Biochemist: The target is a LAGLIDADG homing endonuclease from Cytophagales: MILGFLFKKMPLRKQVSYLQKKGIMLGTRLKGGRTIYIYMLRNLFVEVYFKDDNTNETPEKLNILRGLHTLNEYLEKEFKTTF

The starting design is a 67-residue minibinder: SEFEEMFKGLSLDELIALLAELARLIIKYLRAKRDGKDPKAVTGMNPADFKSTLEAGEVLERMLEAN

The two are predicted to dock like this:
């Protein structure tokens, strides 16, 4: 997908700005005391970490999951109750 | 597939909105399992419905790719 390729090449600040303007916030999840924000951009699912867990603060990193199948497999591993 | 017929005629914006809703249901289902709650009570979906939701979402993704 051309959009996915171009998005991956953008600087972090631009990626997050674009997600906040054009993406759809799906929700959040907790991991290691951090709140992770989950966005959808077409068929990309993007996890974003913000300073102080505040979307108004500087983005720190993101994780791009291409497609719903990848999101499902990823979250199933992240949510394993045996941990 | 039946999902392609079901989604026929939806606009790009409607396909995107529906995909977001399905993704939210999937996350909610998985979180319920993690929390030891009954996913059906939380989401209204049994395991077969969950599988169908994933399949419907993949159809939506293919339709989005075609646009």
């Amino acid at each position: 997908m051309i959009l996915g390729f171009l998005f991956k090449k953008m600087p972090l600040r631009k990626q997050v700005s674009y997600l906040q303007k054009k993406g759809i916030m799906l929700g959040t999840r907790l991991k290691g005391g951090r709140t992770i924000y989950i966005y959808m951009l077409r068929n990309l699912f993007v996890e974003v970490y913000f300073k102080d867990d505040n979307t108004n603060e500087t983005p720190e990193k993101l994780n791009i999951l291409r497609g719903l199948h990848t999101l499902n497999e990823y979250l199933e591993k992240e949510f394993k109750t045996t941990f | 597939s039946e999902f392609e017929e079901m989604f026929k005629g939806l606009s790009l914006d409607e396909l995107i909105a529906l995909l977001a809703e399905l993704a939210r249901l999937i996350i909610k289902y998985l979180r319920a399992k993690r929390d030891g709650k009954d996913p059906k009570a939380v989401t209204g979906m049994n395991p077969a419905d969950f599988k169908s939701t994933l399949e419907a979402g993949e159809v939506l993704e293919r339709m989005l790719e075609a646009n």

Where do they meet?

Structural biologist: Binder helices 2 and 4 cover target strands bearing Leu26, Met40 and Phe45, a loop containing Arg42 and Asn43, and a helical stretch including Leu68, Asn72 and Phe79. All structures and binding effects here are predictions, not measurements.

Biochemist: How does Ile27Val, in binder helix 2, fare?

Structural biologist: It ranks worse than the start, which remains the working design. Ile27 nestles against target Leu26, Leu71 and Leu75. Valine may underfill that hydrophobic patch, though the mutant cannot be placed reliably.

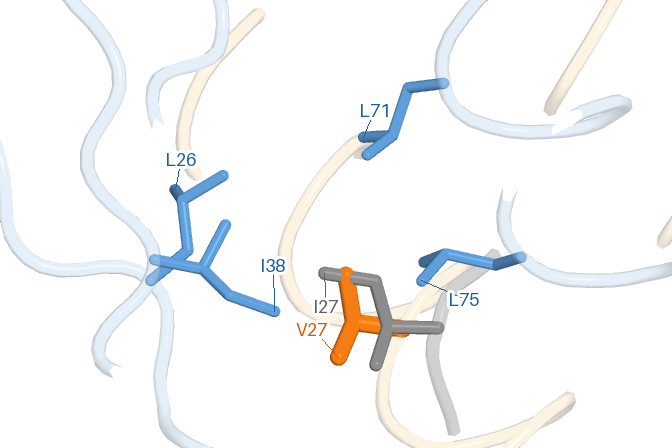
Ile27Val beside target Leu26, Ile38, Leu71 and Leu75, with the old side chain gray, the new one orange and target residues blue. Throughout, dashed lines are the polar contacts of just the one model drawn; some don't hold up in repeat predictions, and the text doesn't count them.

Biochemist: And Leu54Thr, in helix 4?

Structural biologist: It scores below the working design. Leucine rests on target Leu68 and Asn72. The mutant's position is uncertain, but shorter, more polar threonine probably covers them less well.

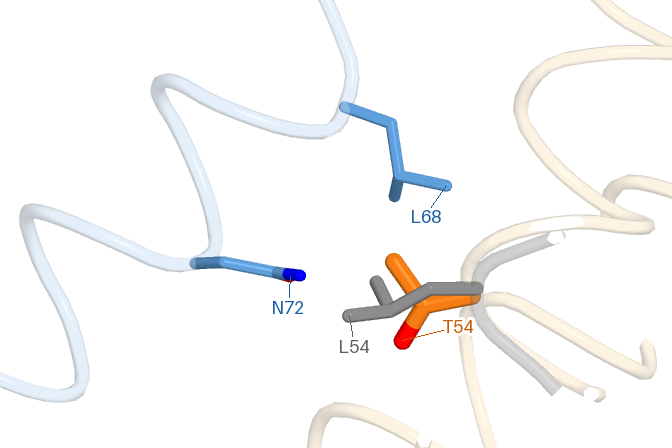
Leu54Thr with target Leu68 and Asn72.

Biochemist: What about Arg24Leu, in helix 2?

Structural biologist: That is predicted to destabilize the complex greatly. Arg24 lies against target Leu26 and hydrogen-bonds to the backbone of target Met25. A leucine side chain cannot make that bond, which may be why no dependable arrangement emerges.

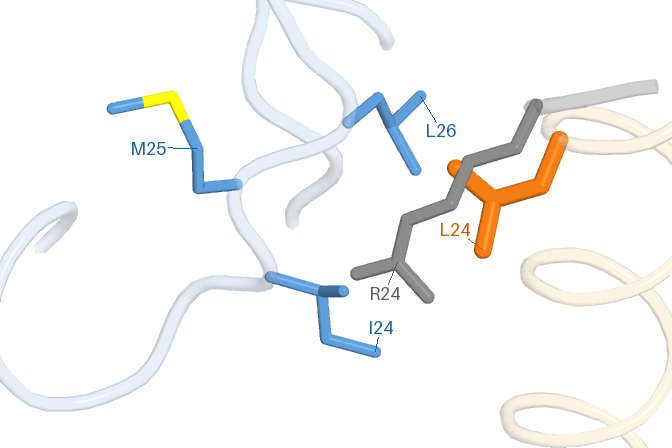
Arg24Leu with target Ile24, Met25 and Leu26.

Biochemist: Leu19Asn, on the same helix?

Structural biologist: It ranks better and becomes the working design. Asparagine keeps leucine's contact with target Met40, reaches target Leu68 and hydrogen-bonds to the target's Arg42 backbone. That bond may help, although other contacts shift too: binder Ile26 and Phe50 gain target Asn72, while binder Glu61 loses its bond to the target's Leu68 backbone.

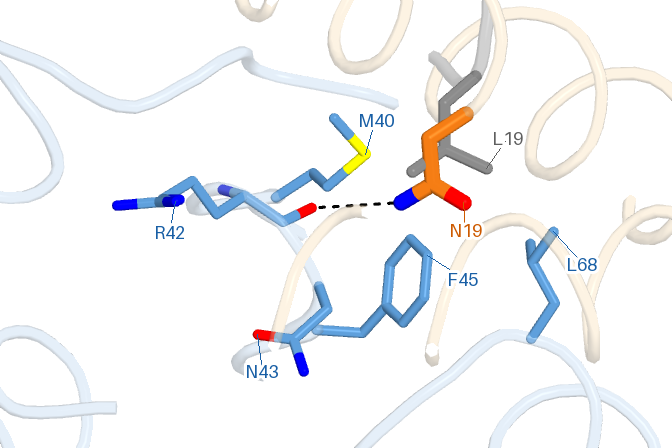
Leu19Asn with target Met40, Arg42 and Leu68.

Biochemist: What does Leu64Ile do in helix 4?

Structural biologist: It scores far below the working design. Leu64 touches target Asn43, and its backbone hydrogen-bonds to target Arg42. Isoleucine branches closer to the backbone, but without a trustworthy model the cause is unclear.

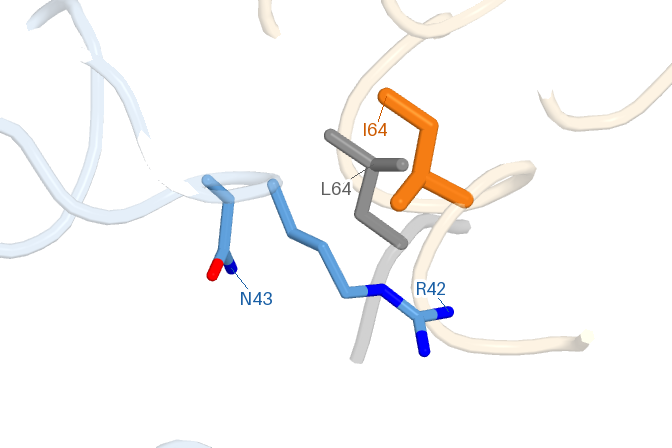
Leu64Ile with target Arg42 and Asn43.

Biochemist: And Glu58Tyr, also in helix 4?

Structural biologist: It ranks far worse. Glu58 only grazes target His69, and the mutant has no settled placement, so the contacts don't explain the drop.

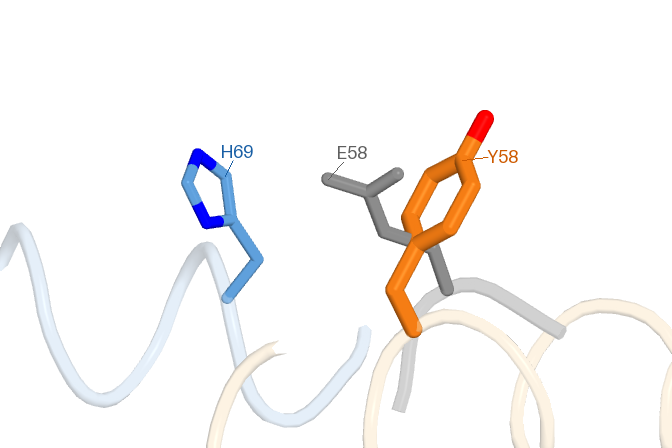
Glu58Tyr with target His69.

Biochemist: Ile16Met, in helix 2?

Structural biologist: This mutant scores far below the working design. Both side chains lean on target Arg42, leaving no evident reason for the difference.

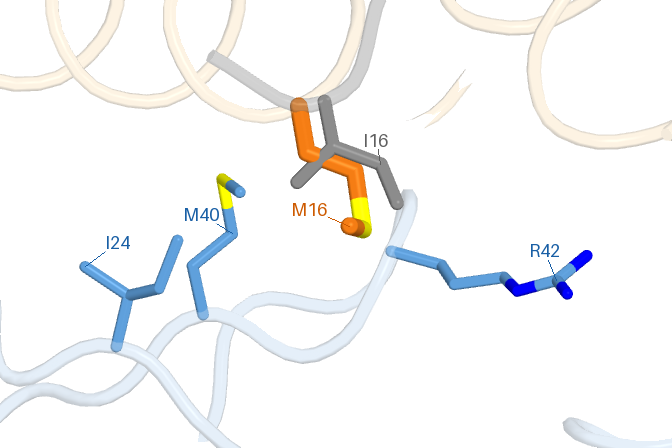
Ile16Met with target Ile24, Met40 and Arg42.

Biochemist: How about Leu64Val?

Structural biologist: It is predicted to destabilize the complex substantially. The model cannot say whether leucine's contacts with target Arg42 and Asn43 survive. Valine branches like isoleucine, so this particular design may accommodate that shape poorly.

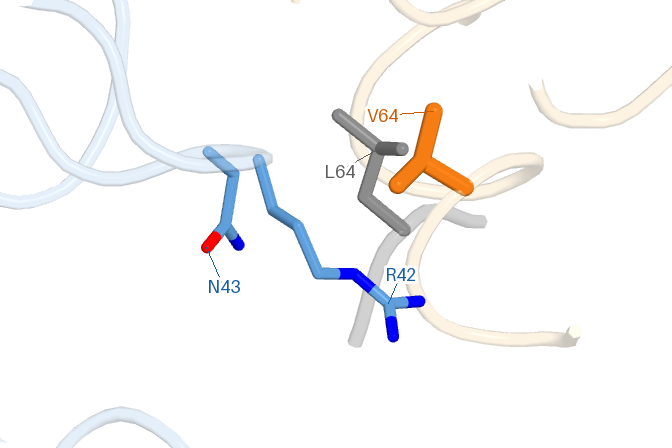
Leu64Val with target Arg42 and Asn43.

Biochemist: What happens with Leu18Lys/Phe50Tyr/Leu64Ile?

Structural biologist: It ranks far better, and all three changes enter the working design. In helix 4, Tyr50 hydrogen-bonds to target Asn72, which phenylalanine merely touched. Ile64 keeps the backbone bond to target Arg42 and lies against that residue instead of Asn43. Position 18, in helix 2, has no lasting target contact either way; lysine may suit an exposed spot. Binder Glu61 regains its bond to target Leu68, while binder Asn19 loses its bond to target Arg42.

No single change can take the credit. Since Leu64Ile alone ranks far worse, its neighbors in the sequence or structure apparently matter.

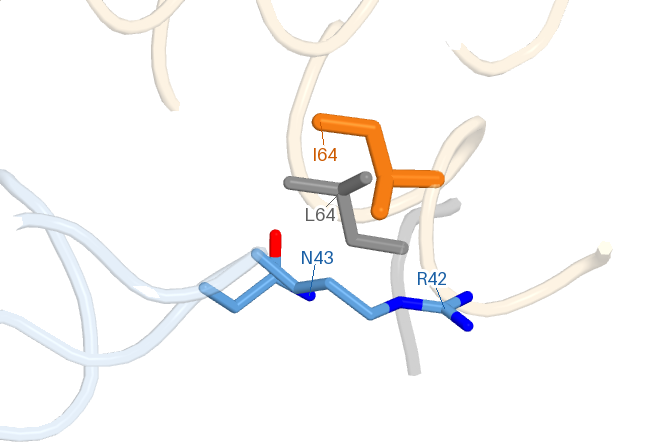
Leu64Ile with target Arg42 and Asn43.

Biochemist: And Ile26Arg, in helix 2?

Structural biologist: It scores far below the working design. Isoleucine sits snugly on target Leu68 and Asn72, whereas arginine only brushes them and Phe45. A long, charged side chain probably fits this largely nonpolar spot badly, even though a salt bridge appears between binder Arg34 and target Glu78.

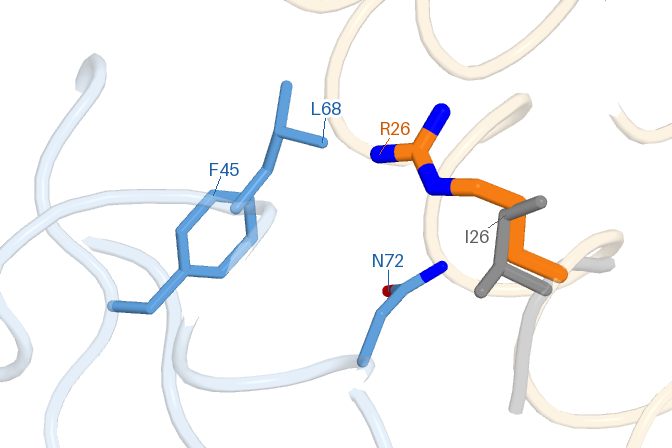
Ile26Arg with target Phe45, Leu68 and Asn72.

Biochemist: What of Lys18Asp/Asn19Leu/Ala48Glu?

Structural biologist: The combination ranks far worse. Leu19 keeps target Met40 and adds Asn43 and Phe45, while binder Glu61 loses its packing against target Leu68. Neither position 18 nor position 48, in helix 4, consistently touches the target before or after, so the contacts explain little.

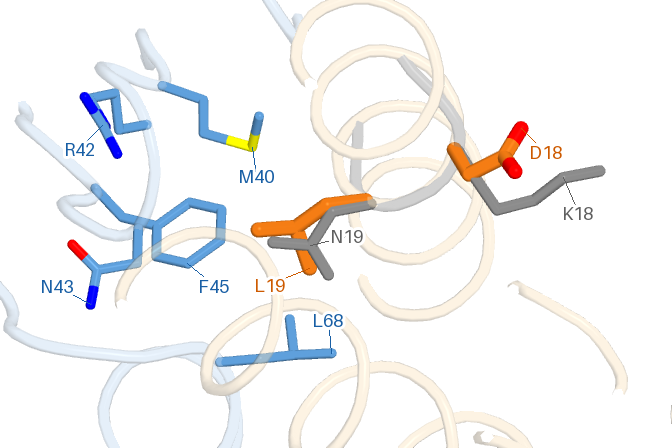
Asn19Leu and Lys18Asp with target Met40, Asn43 and Phe45.

Biochemist: Leu54Glu?

Structural biologist: It is predicted to destabilize the complex severely. Glutamate gives up leucine's contacts with target Leu68 and Asn72, and binder Leu30 loses target Glu76 and Phe79. Together with the threonine mutant, this suggests position 54 needs a sizeable hydrophobic side chain.

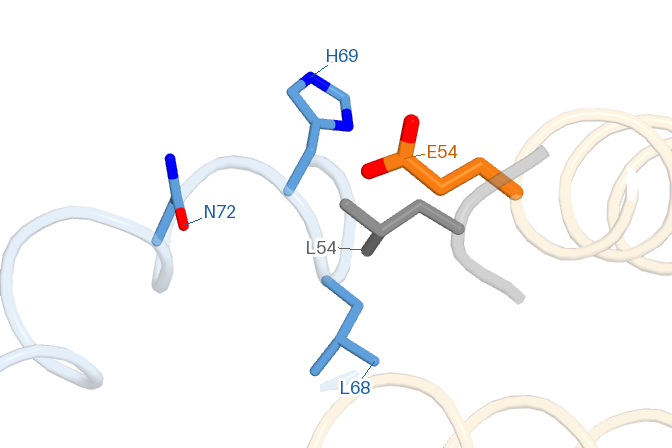
Leu54Glu with target Leu68, His69 and Asn72.

Biochemist: And Asn19Leu by itself?

Structural biologist: It scores above the working design and is carried forward. Asparagine here touches only target Met40; leucine also covers Asn43 and Phe45, and binder Ile16 gains target Arg42. With asparagine's hydrogen bond already gone, hydrophobic packing may now be worth more, reversing the earlier preference. This also points to Lys18Asp, Ala48Glu or both as the liability in that triple mutant.

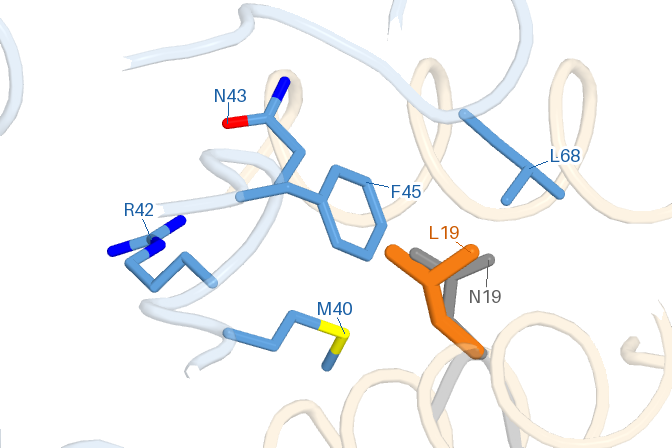
Asn19Leu with target Met40, Arg42, Asn43 and Phe45.

Biochemist: How does Gly57Trp fare, in helix 4?

Structural biologist: It ranks far worse. Glycine just skims target Leu68, and there may be no room for a bulky indole ring, though the mutant's geometry is unresolved.

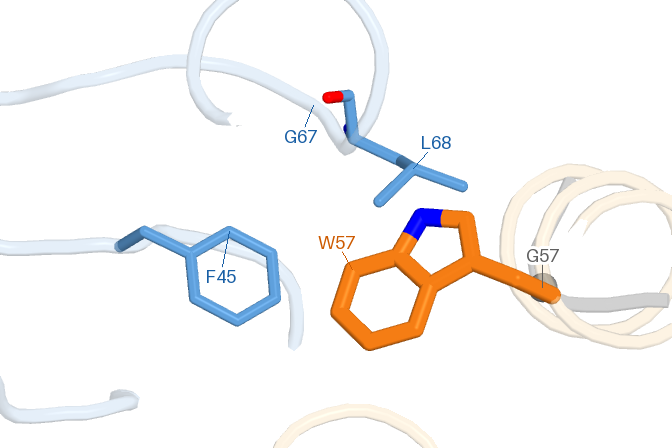
Gly57Trp with target Phe45, Gly67 and Leu68.

Biochemist: Ile16Arg/Leu19Phe/Glu61Trp?

Structural biologist: That scores far below the working design. It alters Ile16 against target Arg42, Leu19 against the target's Met40 patch, and Glu61, which touches target Asn43, Gly67 and Leu68 and bonds to the Leu68 backbone. Crowding or loss of that bond could contribute, but no convincing complex emerges and the changes cannot be separated.

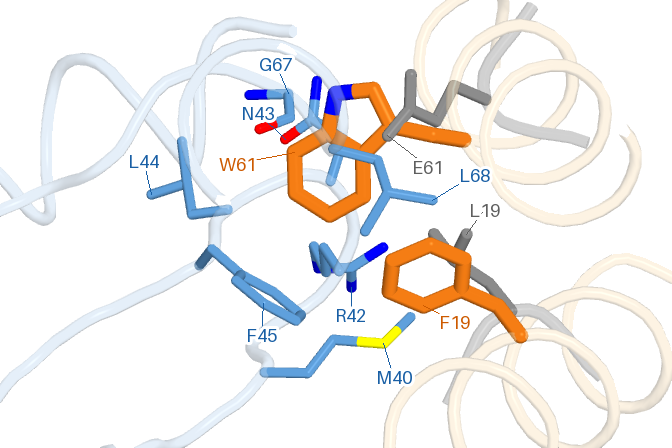
Glu61Trp and Leu19Phe with target Met40, Asn43, Phe45, Gly67 and Leu68.

Biochemist: What about Ala23Tyr, in helix 2?

Structural biologist: It is predicted to destabilize the complex greatly. Alanine's methyl group sits directly against target Phe45. Tyrosine is probably too large, although its placement is uncertain.

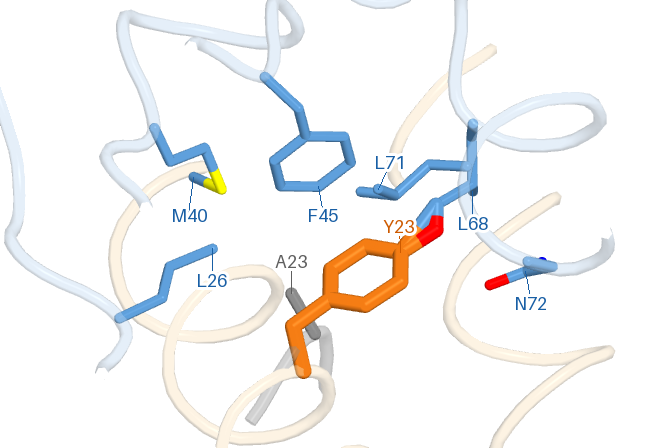
Ala23Tyr with target Leu26, Met40, Phe45 and Leu68.

Biochemist: And Ile26Val/Glu61Lys/Ile64Val?

Structural biologist: This mutant ranks far worse. Val26 loses target Asn72 and scarcely reaches Leu68. Lys61 gives up target Gly67 and Leu68, keeping Asn43 and bonding to it through its own backbone. Val64 touches target Arg42 and Asn43 but lacks the backbone bond. Reduced contact with the target helix may matter, though no change can be singled out.

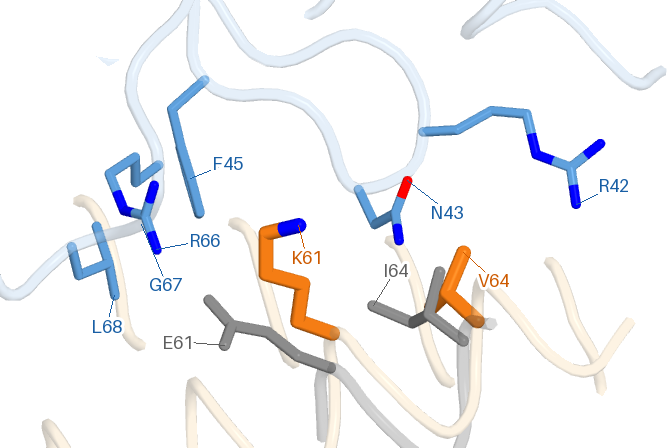
Glu61Lys and Ile64Val with target Arg42, Asn43, Gly67 and Leu68.

Biochemist: Which design ranks best overall?

Structural biologist: The one carrying Leu18Lys/Phe50Tyr/Leu64Ile, with leucine restored at position 19. It ranks far better than the start, and its interface is confidently predicted: SEFEEMFKGLSLDELIAKLAELARLIIKYLRAKRDGKDPKAVTGMNPADYKSTLEAGEVLERMIEAN

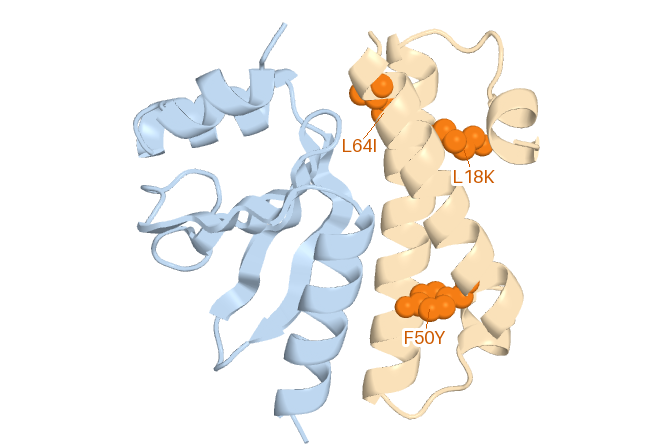
The final complex, with the target pale blue, the binder pale orange and side chains that differ from the start as orange spheres.

Biochemist: So what does this target want from a binder?

Structural biologist: The predictions favor a hydrophobic center: binder Leu19 on target Met40 and Phe45, binder Ile27 on target Leu26 and Leu71, and binder Ile26 and Leu54 on target Leu68 and Asn72. Around it, they favor hydrogen-bonding side chains, with binder Arg24 and Glu61 reaching the target backbone at Met25 and Leu68. Binder Tyr50, bonded to target Asn72, is favored as a set with binder Lys18 and Ile64.

They disfavor bulky rings at binder positions 23 and 57, charged or shortened side chains in the hydrophobic center, and methionine at 16 or tyrosine at 58. At positions 19 and 64, the preferred side chain depends on the rest of the binder.